# Mutating a nanobody against a DUF3310 domain-containing protein

Target, a DUF3310 domain-containing protein from an unclassified Lactobacillus: MEVYDDVNNPRHYTEYYPLQPIDVIENTQMSYNLGQIFKYLVRAPYKNNELEDLKKAKYYVKLLKSEEIKNFLNFPFSKKYIYEFFEKALDKNALSPFIFFNAFDESFANKDDQSFVKLLKEQIESRIEYLS

Starting nanobody, numbered sequentially rather than by an antibody scheme: QVQLQESGGGLVQPGGSLRLSCAASGSIRFINSSGWYRQTPGNQRELVATITFVGLKKYADSLKGRFTISRENAENTVYLQMNSLKPEDTAIYYCKYRIVRRRGTSADYWGQGTQVTVSS

In silico complex, binder last:
């Protein structure tokens, strides 16, 4: 997986995120598709092409299946890593990363994979529309 | 350590308008979403409108075009503009925030409720 190529330069992540996205992905049972969504959403405001990263995240949302989402939502440590990642994020005004947090936070208590996908899709589309 | 203060309710004639407001204060890291619900005696609270962190708005189908949710981020305040009010809109209106506290997890917070009465 090319999570940390030059486009995803670790220095850009560490400037805004004390925890690295790969550490969250690897410790929360994220599938490949979910990991790509997380990666693109959290890097989007810090790249010169936020709209392109949002479109990439949107593509991977269409590929999500119920089982991979349920695996992530049911994994005991997902809440810890997701909450800690966003708790420690230095830029609280960046909107695209917090789309992931909102979808997770609203869906986790009831393990509601359908709400998770719906919230990701709707908020990504709304942000794309705003930027277009 | 989060406090919600609702205002703007009252008695209004059919066809009239009211603007509800709900300000959040206290130990707030960020506001994940906010919204308005309403309740009549003997019934469960029902959704009126919500607005997410990115500004996505949702309304109950029966209220489209008459009610508008908005927010002011600098004041942590959410508003519900209610137009063309009908007797059926009589209810207690509650604001709801989903808030991440500075040293805690996300939780739902509810206002005390404000009465809206629409009658001649």
């Amino acid at each position: 997986m090319e999570v940390y190529d030059d486009v995803n330069n670790p220095r850009h992540y560490t400037e805004y995120y004390p925890l690295q996205p790969i550490d969250v992905i690897e410790n929360t049972q994220m599938s490949y598709n979910l990991g790509q969504i997380f990666k693109y959403l959290v890097r989007a405001p810090y790249k010169n092409n936020e709209l392109e990263d949002l479109k990439k995240a949107k593509y991977y949302v269409k590929l999500l299946k119920s089982e991979e989402i349920k695996n992530f939502l049911n994994f005991p440590f997902s809440k810890k890593y997701i909450y800690e990642f966003f708790e420690k994020a230095l830029d609280k005004n960046a909107l695209s990363p917090f789309i992931f947090f909102n979808a997770f936070d609203e869906s986790f208590a009831n393990k509601d994979d359908q709400s998770f996908v719906k919230l990701l899709k709707e908020q990504i589309e709304s942000r794309i529309e705003y930027l277009s | 350590q989060v406090q919600l203060q609702e205002s703007g309710g009252g008695l209004v004639q059919p066809g009239g308008s009211l603007r509800l407001s709900c300000a959040a204060s206290g130990s707030i890291r960020f506001i994940n979403s906010s919204g308005w619900y309403r309740q009549t005696p003997g019934n469960q609270r029902e959704l009126v409108a919500t607005i997410t962190f990115v500004g996505l708005k949702k309304y109950a189908d029966s209220l489209k075009g008459r009610f508008t949710i908005s927010r002011e981020n600098a004041e942590n305040t959410v508003y519900l503009q209610m137009n063309s009010l009908k007797p059926e809109d009589t209810a207690i209106y509650y604001c709801k925030y989903r808030i991440v506290r500075r040293r805690g997890t996300s939780a739902d917070y509810w206002g005390q409720g404000t009465q809206v009465t629409v009658s001649s």

Every structure and binding outcome here is a computed prediction, not a measurement.

## Round 1: F53N

F53, in the binder's CDR2, rested against target F98. For this binder, F53N was predicted to hinder binding.

The variant had no reliable pose from which to read new contacts. Replacing an aromatic ring with a small polar amide probably deprived target F98 of a hydrophobic partner. The starting design remained the current lead.

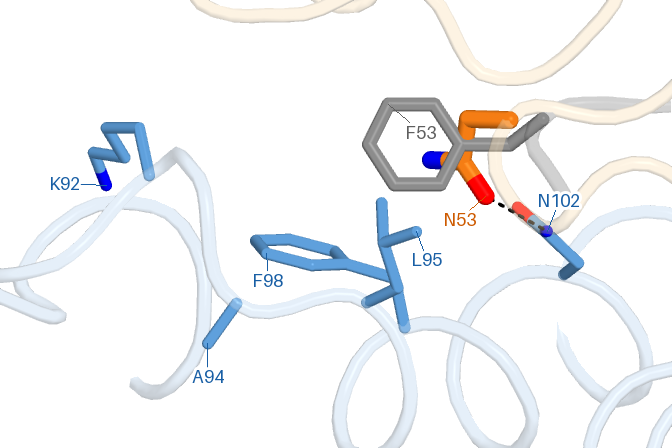
F53N near target L95, F98 and N102, with the old side chain in gray, the new one in orange and target residues in blue. These views use one predicted model apiece and draw its polar contacts as dashes; the discussion ignores those that don't recur across predictions.

## Round 2: R98S

R98, in the binder's CDR3, formed a salt bridge with target D105 and a hydrogen bond to its backbone. After R98S, modeled binding moved downward relative to the current lead.

No clear binding position emerged. Serine has neither arginine's reach nor its positive charge, so it likely suited this acidic spot less well.

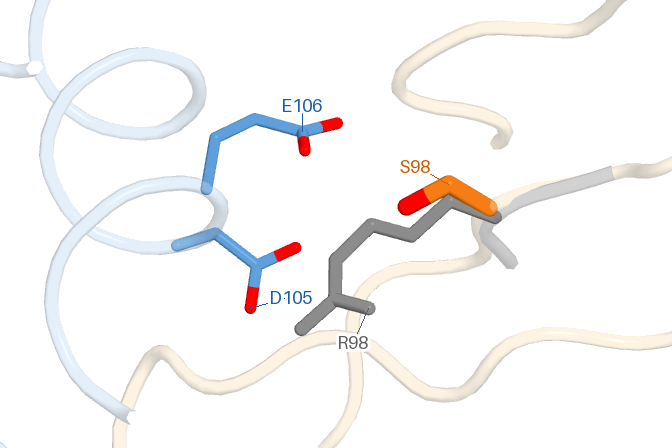
R98S, laid onto the earlier design's pose, beside target D105 and E106.

## Round 3: R98S and S106E

This round paired R98S with S106E, also in CDR3. Both original residues hydrogen-bonded to target D105, and R98 added its salt bridge. With the two mutations, predicted affinity fell.

The pose was uncertain. Removing a positive charge and adding a negative one near an aspartate could cause repulsion, but R98S had already fared worse alone, so the part played by S106E was unknown.

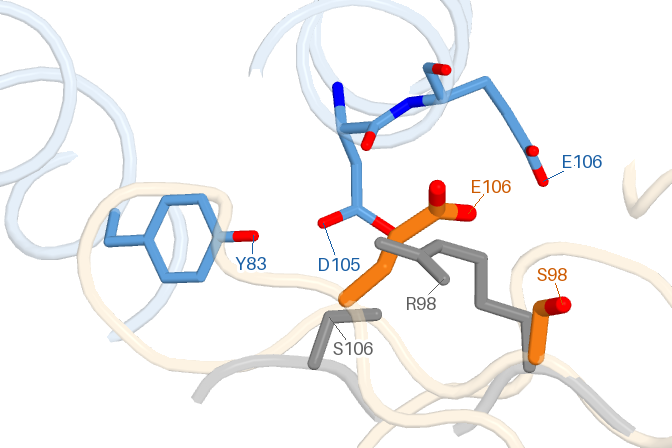
R98S and S106E, superimposed on the earlier design's pose, with target Y83, D105 and E106.

## Round 4: N32E, V54I and T105F

Binder N32 in CDR1 hydrogen-bonded to target N102 and D105. V54 in CDR2 nestled against target L95, I99 and Q123, while T105 in CDR3 leaned on target K79. The prediction for N32E, V54I and T105F together was a probable impairment.

The variant could not be placed with confidence. Glutamate may have been repelled by target D105, or the larger side chains may have crowded the interface. These effects could not be separated.

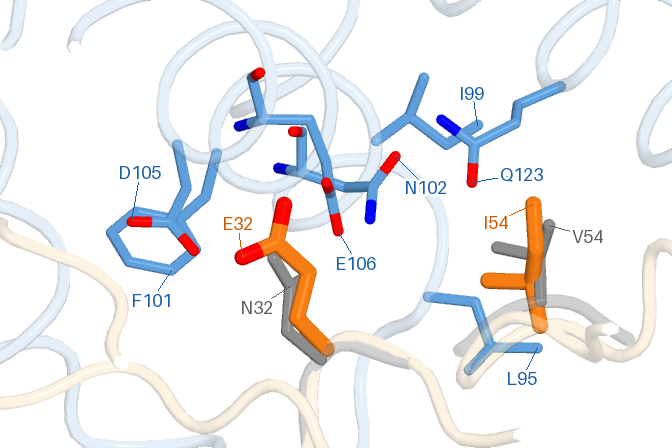
V54I and N32E, laid onto the earlier design's pose, among target L95, I99, N102, D105 and Q123.

## Round 5: V54H and T105N

V54H altered the binder's contact with target L95, I99 and Q123, and T105N its contact with target K79. Together they made modeled binding weaker.

No dependable pose was found. Histidine is larger and more polar than valine and plausibly fitted poorly against leucine and isoleucine, although T105N may also have contributed.

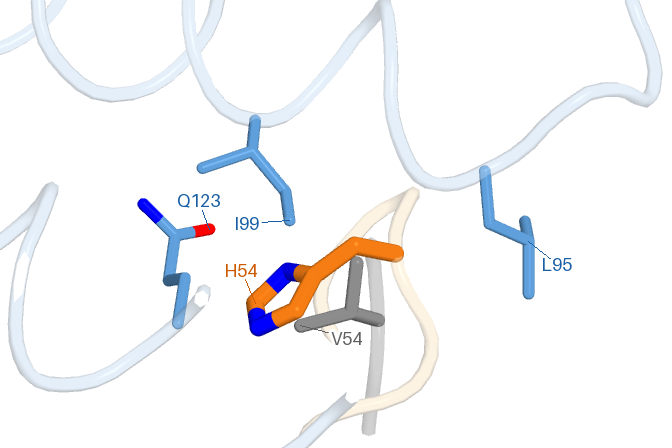
V54H beside target L95, I99 and Q123.

## Round 6: N32R

N32R replaced the short CDR1 amide that lay against target N102 and hydrogen-bonded to it and to D105. On this prediction, the mutation would make binding weaker.

The new contacts were unresolved. A positive charge near target D105 might look attractive, but this site probably depended more on asparagine's compact shape and hydrogen-bond geometry than on charge.

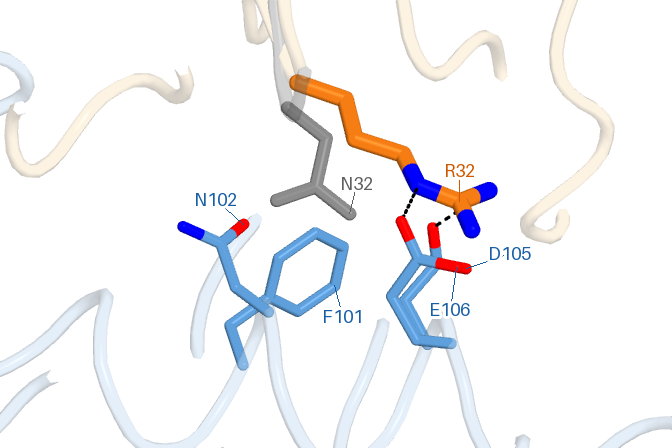
N32R with target F101, N102, D105 and E106.

## Round 7: F53V, V54L and R101N

In the binder's CDR2, F53 touched target F98, and V54 touched target L95, I99 and Q123. R101 in CDR3 had no consistent partner. Combining F53V, V54L and R101N was predicted to hinder binding.

The complex was too uncertain to interpret. Both CDR2 residues stayed hydrophobic, so a mismatch of shape was one possibility, and an indirect effect of losing the arginine was another.

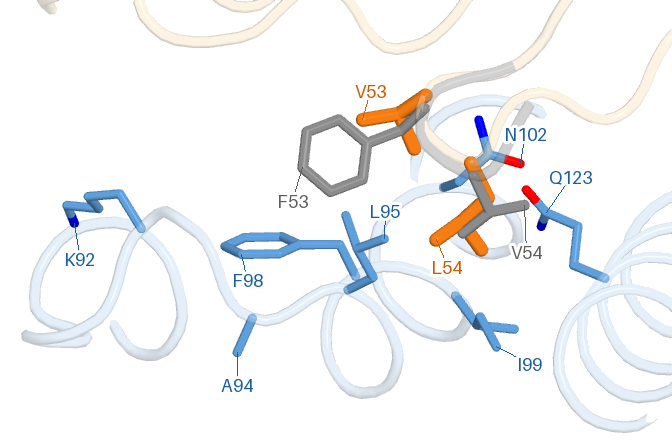
V54L and F53V near target L95, F98, I99 and Q123.

## Round 8: L56M

Binder L56, in CDR2, lay against target E122 and Q123. After L56M, modeled binding moved neither appreciably up nor down.

Methionine kept the same partners, suggesting that either nonpolar side chain could cover their carbon-rich stems. Elsewhere, binder T52 settled against target Q123, while T105 lost its contact with target K79. The starting design was still the current lead.

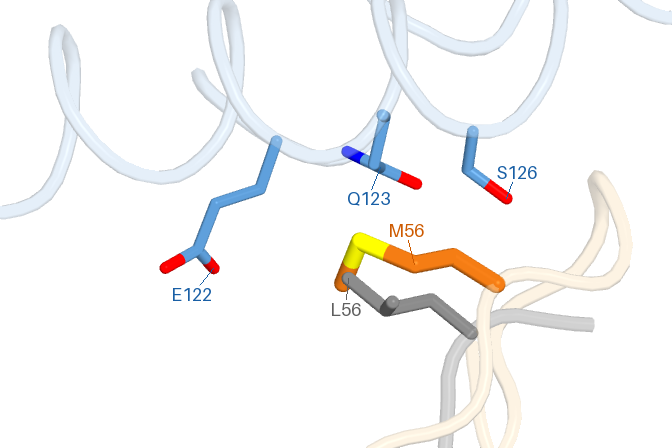
L56M beside target E122, Q123 and S126.

## Round 9: K58W and S106P

Binder K58 in CDR2 formed a salt bridge with target E122 but also sat near the like-charged target K118. S106 in CDR3 hydrogen-bonded to target D105. With K58W and S106P, predicted affinity fell.

No trustworthy pose resulted. Tryptophan cannot form a salt bridge, and proline lacks a hydroxyl and restricts the backbone. Either cost might have outweighed any relief from charge repulsion.

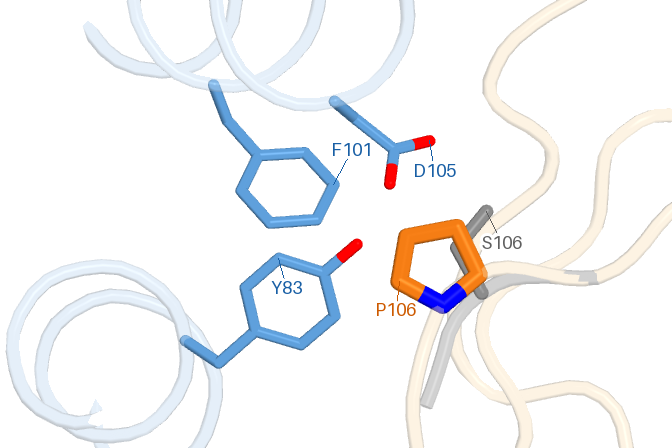
S106P, overlaid on the earlier design's pose, near target Y83, F101 and D105.

## Round 10: F53I and G55L

Binder F53 contacted target F98, while its CDR2 neighbor G55 made no lasting contact. The prediction for F53I with G55L was a probable improvement, and a large one.

I53 touched both F98 and F101 of the target, and L55 reached target L95. Binder F30 in CDR1 also gained contacts with target F86 and E87. The pair likely buried more of the hydrophobic surface on these helices. Unlike asparagine in round 1, isoleucine kept position 53 nonpolar, but neither mutation was tested alone, so the credit belonged to the pair. This variant became the current lead.

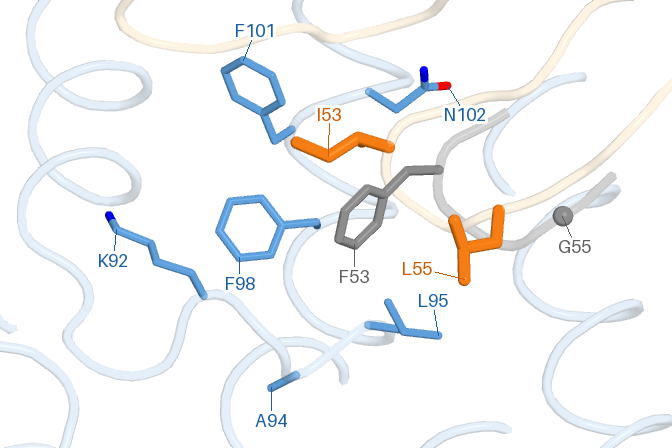
F53I and G55L with target L95, F98 and F101.

## Round 11: R29S, S33I and L56M

In the binder's CDR1, R29 lay against target E87 in a salt bridge, and S33 hydrogen-bonded to target E106. L56 now touched only target Q123. R29S, S33I and L56M together made predicted binding stronger.

S29 hydrogen-bonded to the backbone of target E87, I33 rested on target E106, and M56 spanned target E122 and Q123. Binder S106 gained contact with target Y83, while T52 lost its hydrogen bond to target Q123. Better packing may have repaid the lost polar interactions. L56M had been neutral alone, which hinted at the CDR1 mutations, though that test used a different background. All three were carried into the current lead.

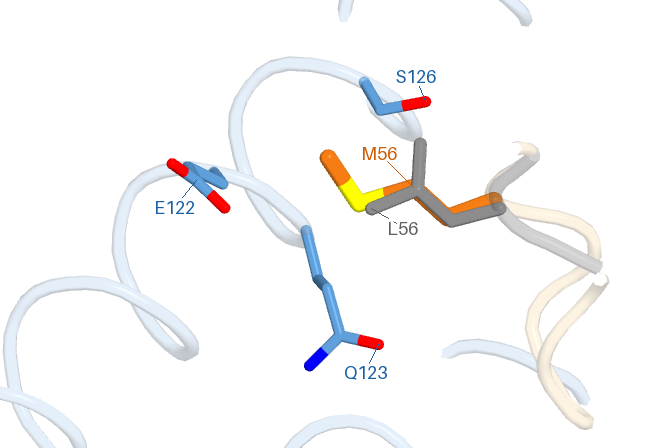
L56M near target E122, Q123 and S126.

## Round 12: T105D

In the current lead, T105 of CDR3 only grazed target Y83. On this prediction, T105D would make binding essentially no different.

The aspartate also just brushed that tyrosine, so the new charge apparently found no useful partner. The mutation was not kept.

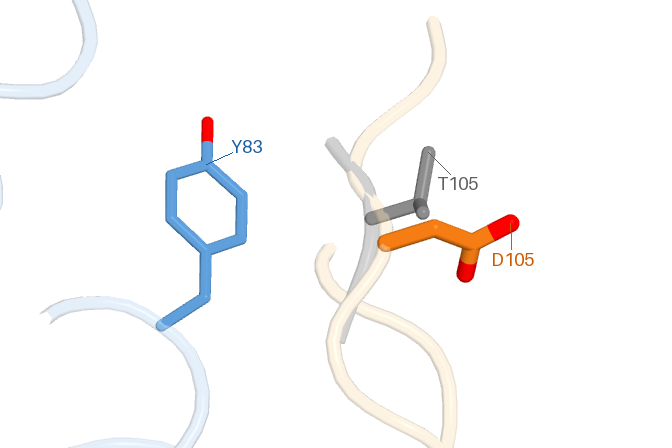
T105D beside target Y83.

## Round 13: R102G

Binder R102, in CDR3, made only a glancing contact with target E87. For this binder, R102G was predicted to help binding.

Glycine itself hardly touched the target, but the backbones of binder R103 and G104 now hydrogen-bonded to target E87, and T105 hydrogen-bonded to target K79. Binder S29 lost its bond to target E87, and S106 its packing against target Y83. Glycine permits backbone angles that other residues disfavor, which probably let the loop settle against the helix. This variant became the current lead.

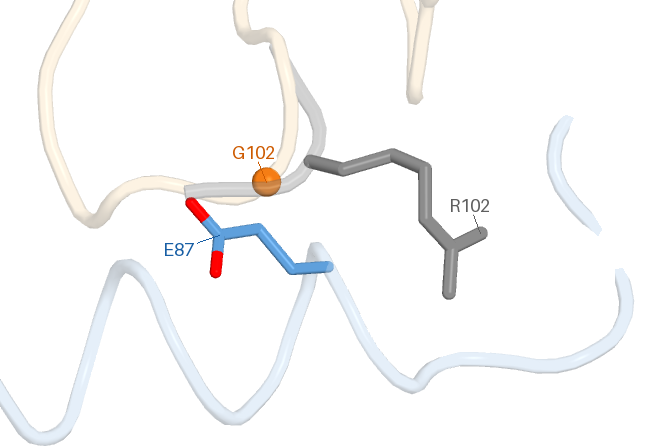
R102G beside target E87.

## Round 14: I33T and T105D

Binder I33 rested on target E106, and T105 hydrogen-bonded to target K79. After I33T and T105D, modeled binding stayed about level with the current lead.

T33 hydrogen-bonded to target N102 and E106, and the new aspartate formed a salt bridge with target K79. Binder K58 regained its salt bridge with target E122, while R98 and S106 pressed against target D105 and Y83, respectively. However, binder L55 lost contact with target L95. That loss, along with the cost of stripping water from polar groups, may have canceled the gains. Neither mutation was kept.

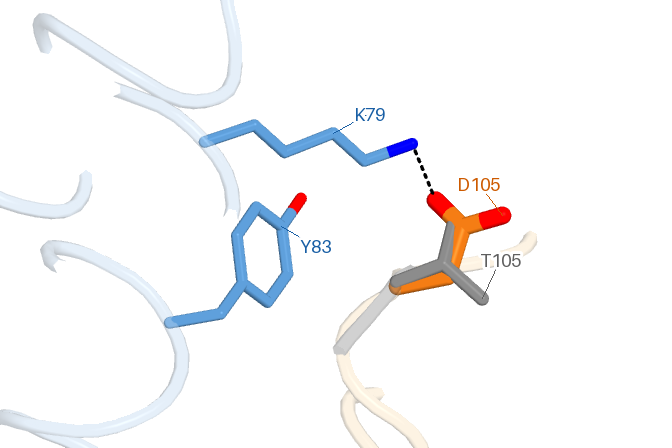
T105D with target K79 and Y83.

## Round 15: R98N

By now, R98 in the binder's CDR3 only skimmed target D105. With R98N, predicted affinity fell sharply.

Asparagine made a similarly faint contact, but binder N32 no longer nestled against target N102, and T105 lost its hydrogen bond to target K79. The contacts at position 98 did not explain so large a drop. Since serine had also fared worse, arginine may have supported the neighboring loops or offset the target's negative charge at a distance. It was retained.

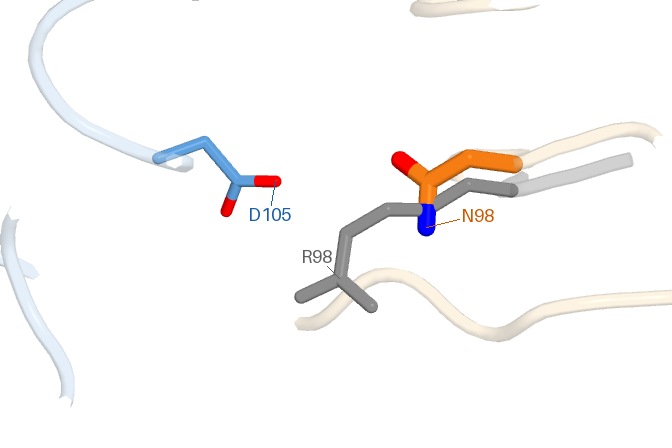
R98N beside target D105.

## Round 16: F30I and N32E

In the binder's CDR1, F30 lay among target F86, E87, K92, F98 and F101. N32 touched target F101 and N102 and hydrogen-bonded to N102 and D105. The prediction for F30I with N32E was a probable impairment, and a severe one.

I30 lost target K92 but kept its other partners. E32 still touched target F101, but it lost the hydrogen bonds and put a negative charge near target D105. Binder I33 parted from target E106, and the CDR3 backbone bonds to target E87 disappeared. New backbone bonds from binder A74 to target N93 and from G104 to target K79 did not make up the difference. Repulsion and loss of the aromatic ring were both plausible causes, and the current lead was unchanged.

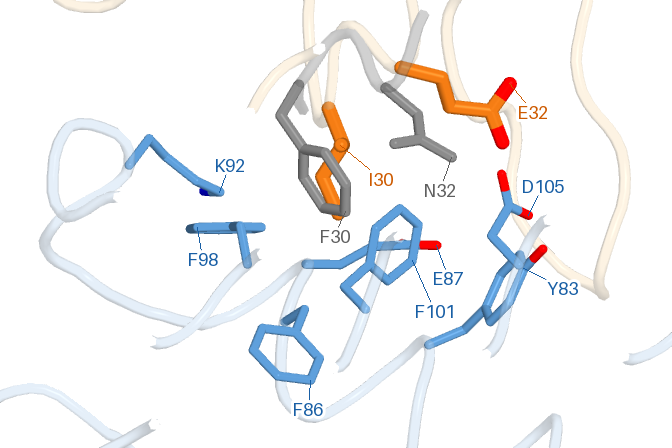
F30I and N32E among target F86, E87, K92, F98, F101 and D105.

## Round 17: S29R

Binder S29 made only marginal contact with target E87 and K92, and S29R restored the original CDR1 residue. The mutation made modeled binding little different.

Arginine lay against both target residues and hydrogen-bonded to the backbone of E87. Immobilizing a long, flexible side chain may have cost about as much as those contacts returned. The result also suggested that R29S had not driven the gain in round 11. Serine stayed.

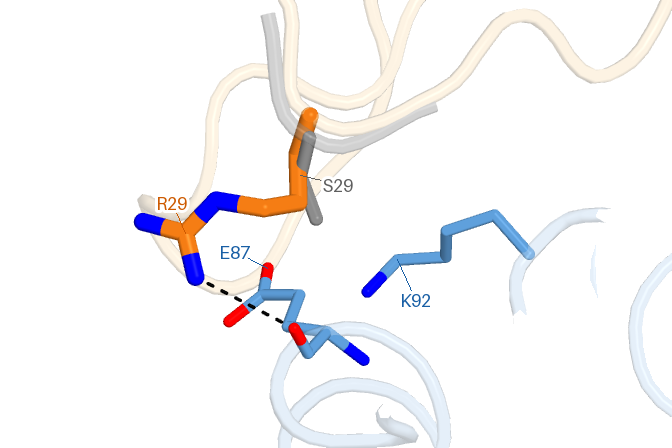
S29R near target E87 and K92.

## The resulting design

The best design overall was the current lead from round 13: QVQLQESGGGLVQPGGSLRLSCAASGSISFINISGWYRQTPGNQRELVATITIVLMKKYADSLKGRFTISRENAENTVYLQMNSLKPEDTAIYYCKYRIVRGRGTSADYWGQGTQVTVSS

It carried R29S, S33I, F53I, G55L, L56M and R102G. Its predicted binding was far better than that of the starting nanobody, and its interface was modeled with confidence.

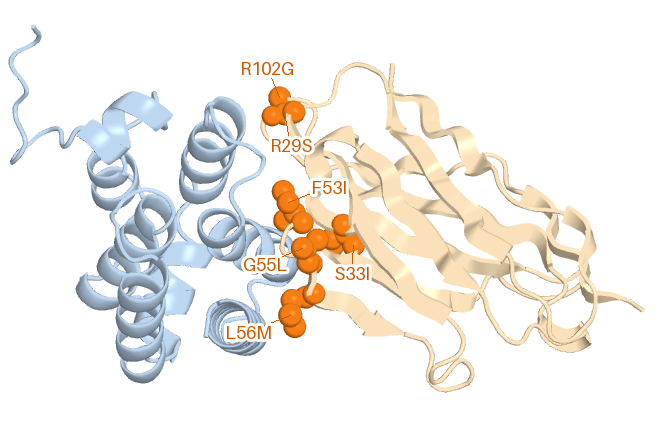
The whole final complex, with the target in pale blue, the binder in pale orange and side chains that differ from the start as orange spheres.

## What this target wants from a binder

The predictions favored hydrophobic cover over target F86, L95, F98, I99 and F101. The binder supplied it through aromatic F30 and aliphatic I53, V54, L55 and V100, and the largest predicted gain came from I53 and L55 together. Polar asparagine at position 53 was disfavored. Every variant that enlarged V54 also did worse, though each carried other mutations.

Around target N102, D105 and E106, the predictions favored a short neutral amide at binder position 32 and arginine at 98, even when that arginine seemed to touch little. They argued against charged residues at 32 and short neutral ones at 98. Keeping the small hydroxyl of binder S106, which finally hydrogen-bonded to target Y83 and D105, looked prudent, although it was never changed alone.

Near target E87, the predictions favored glycine at binder position 102, apparently so that the CDR3 backbone could supply hydrogen bonds. Other binder positions were more tolerant, accepting serine or arginine at 29, leucine or methionine at 56, threonine or aspartate at 105 and, alongside that aspartate, threonine in place of isoleucine at 33. Extra hydrogen bonds or salt bridges at such positions did not by themselves raise predicted affinity.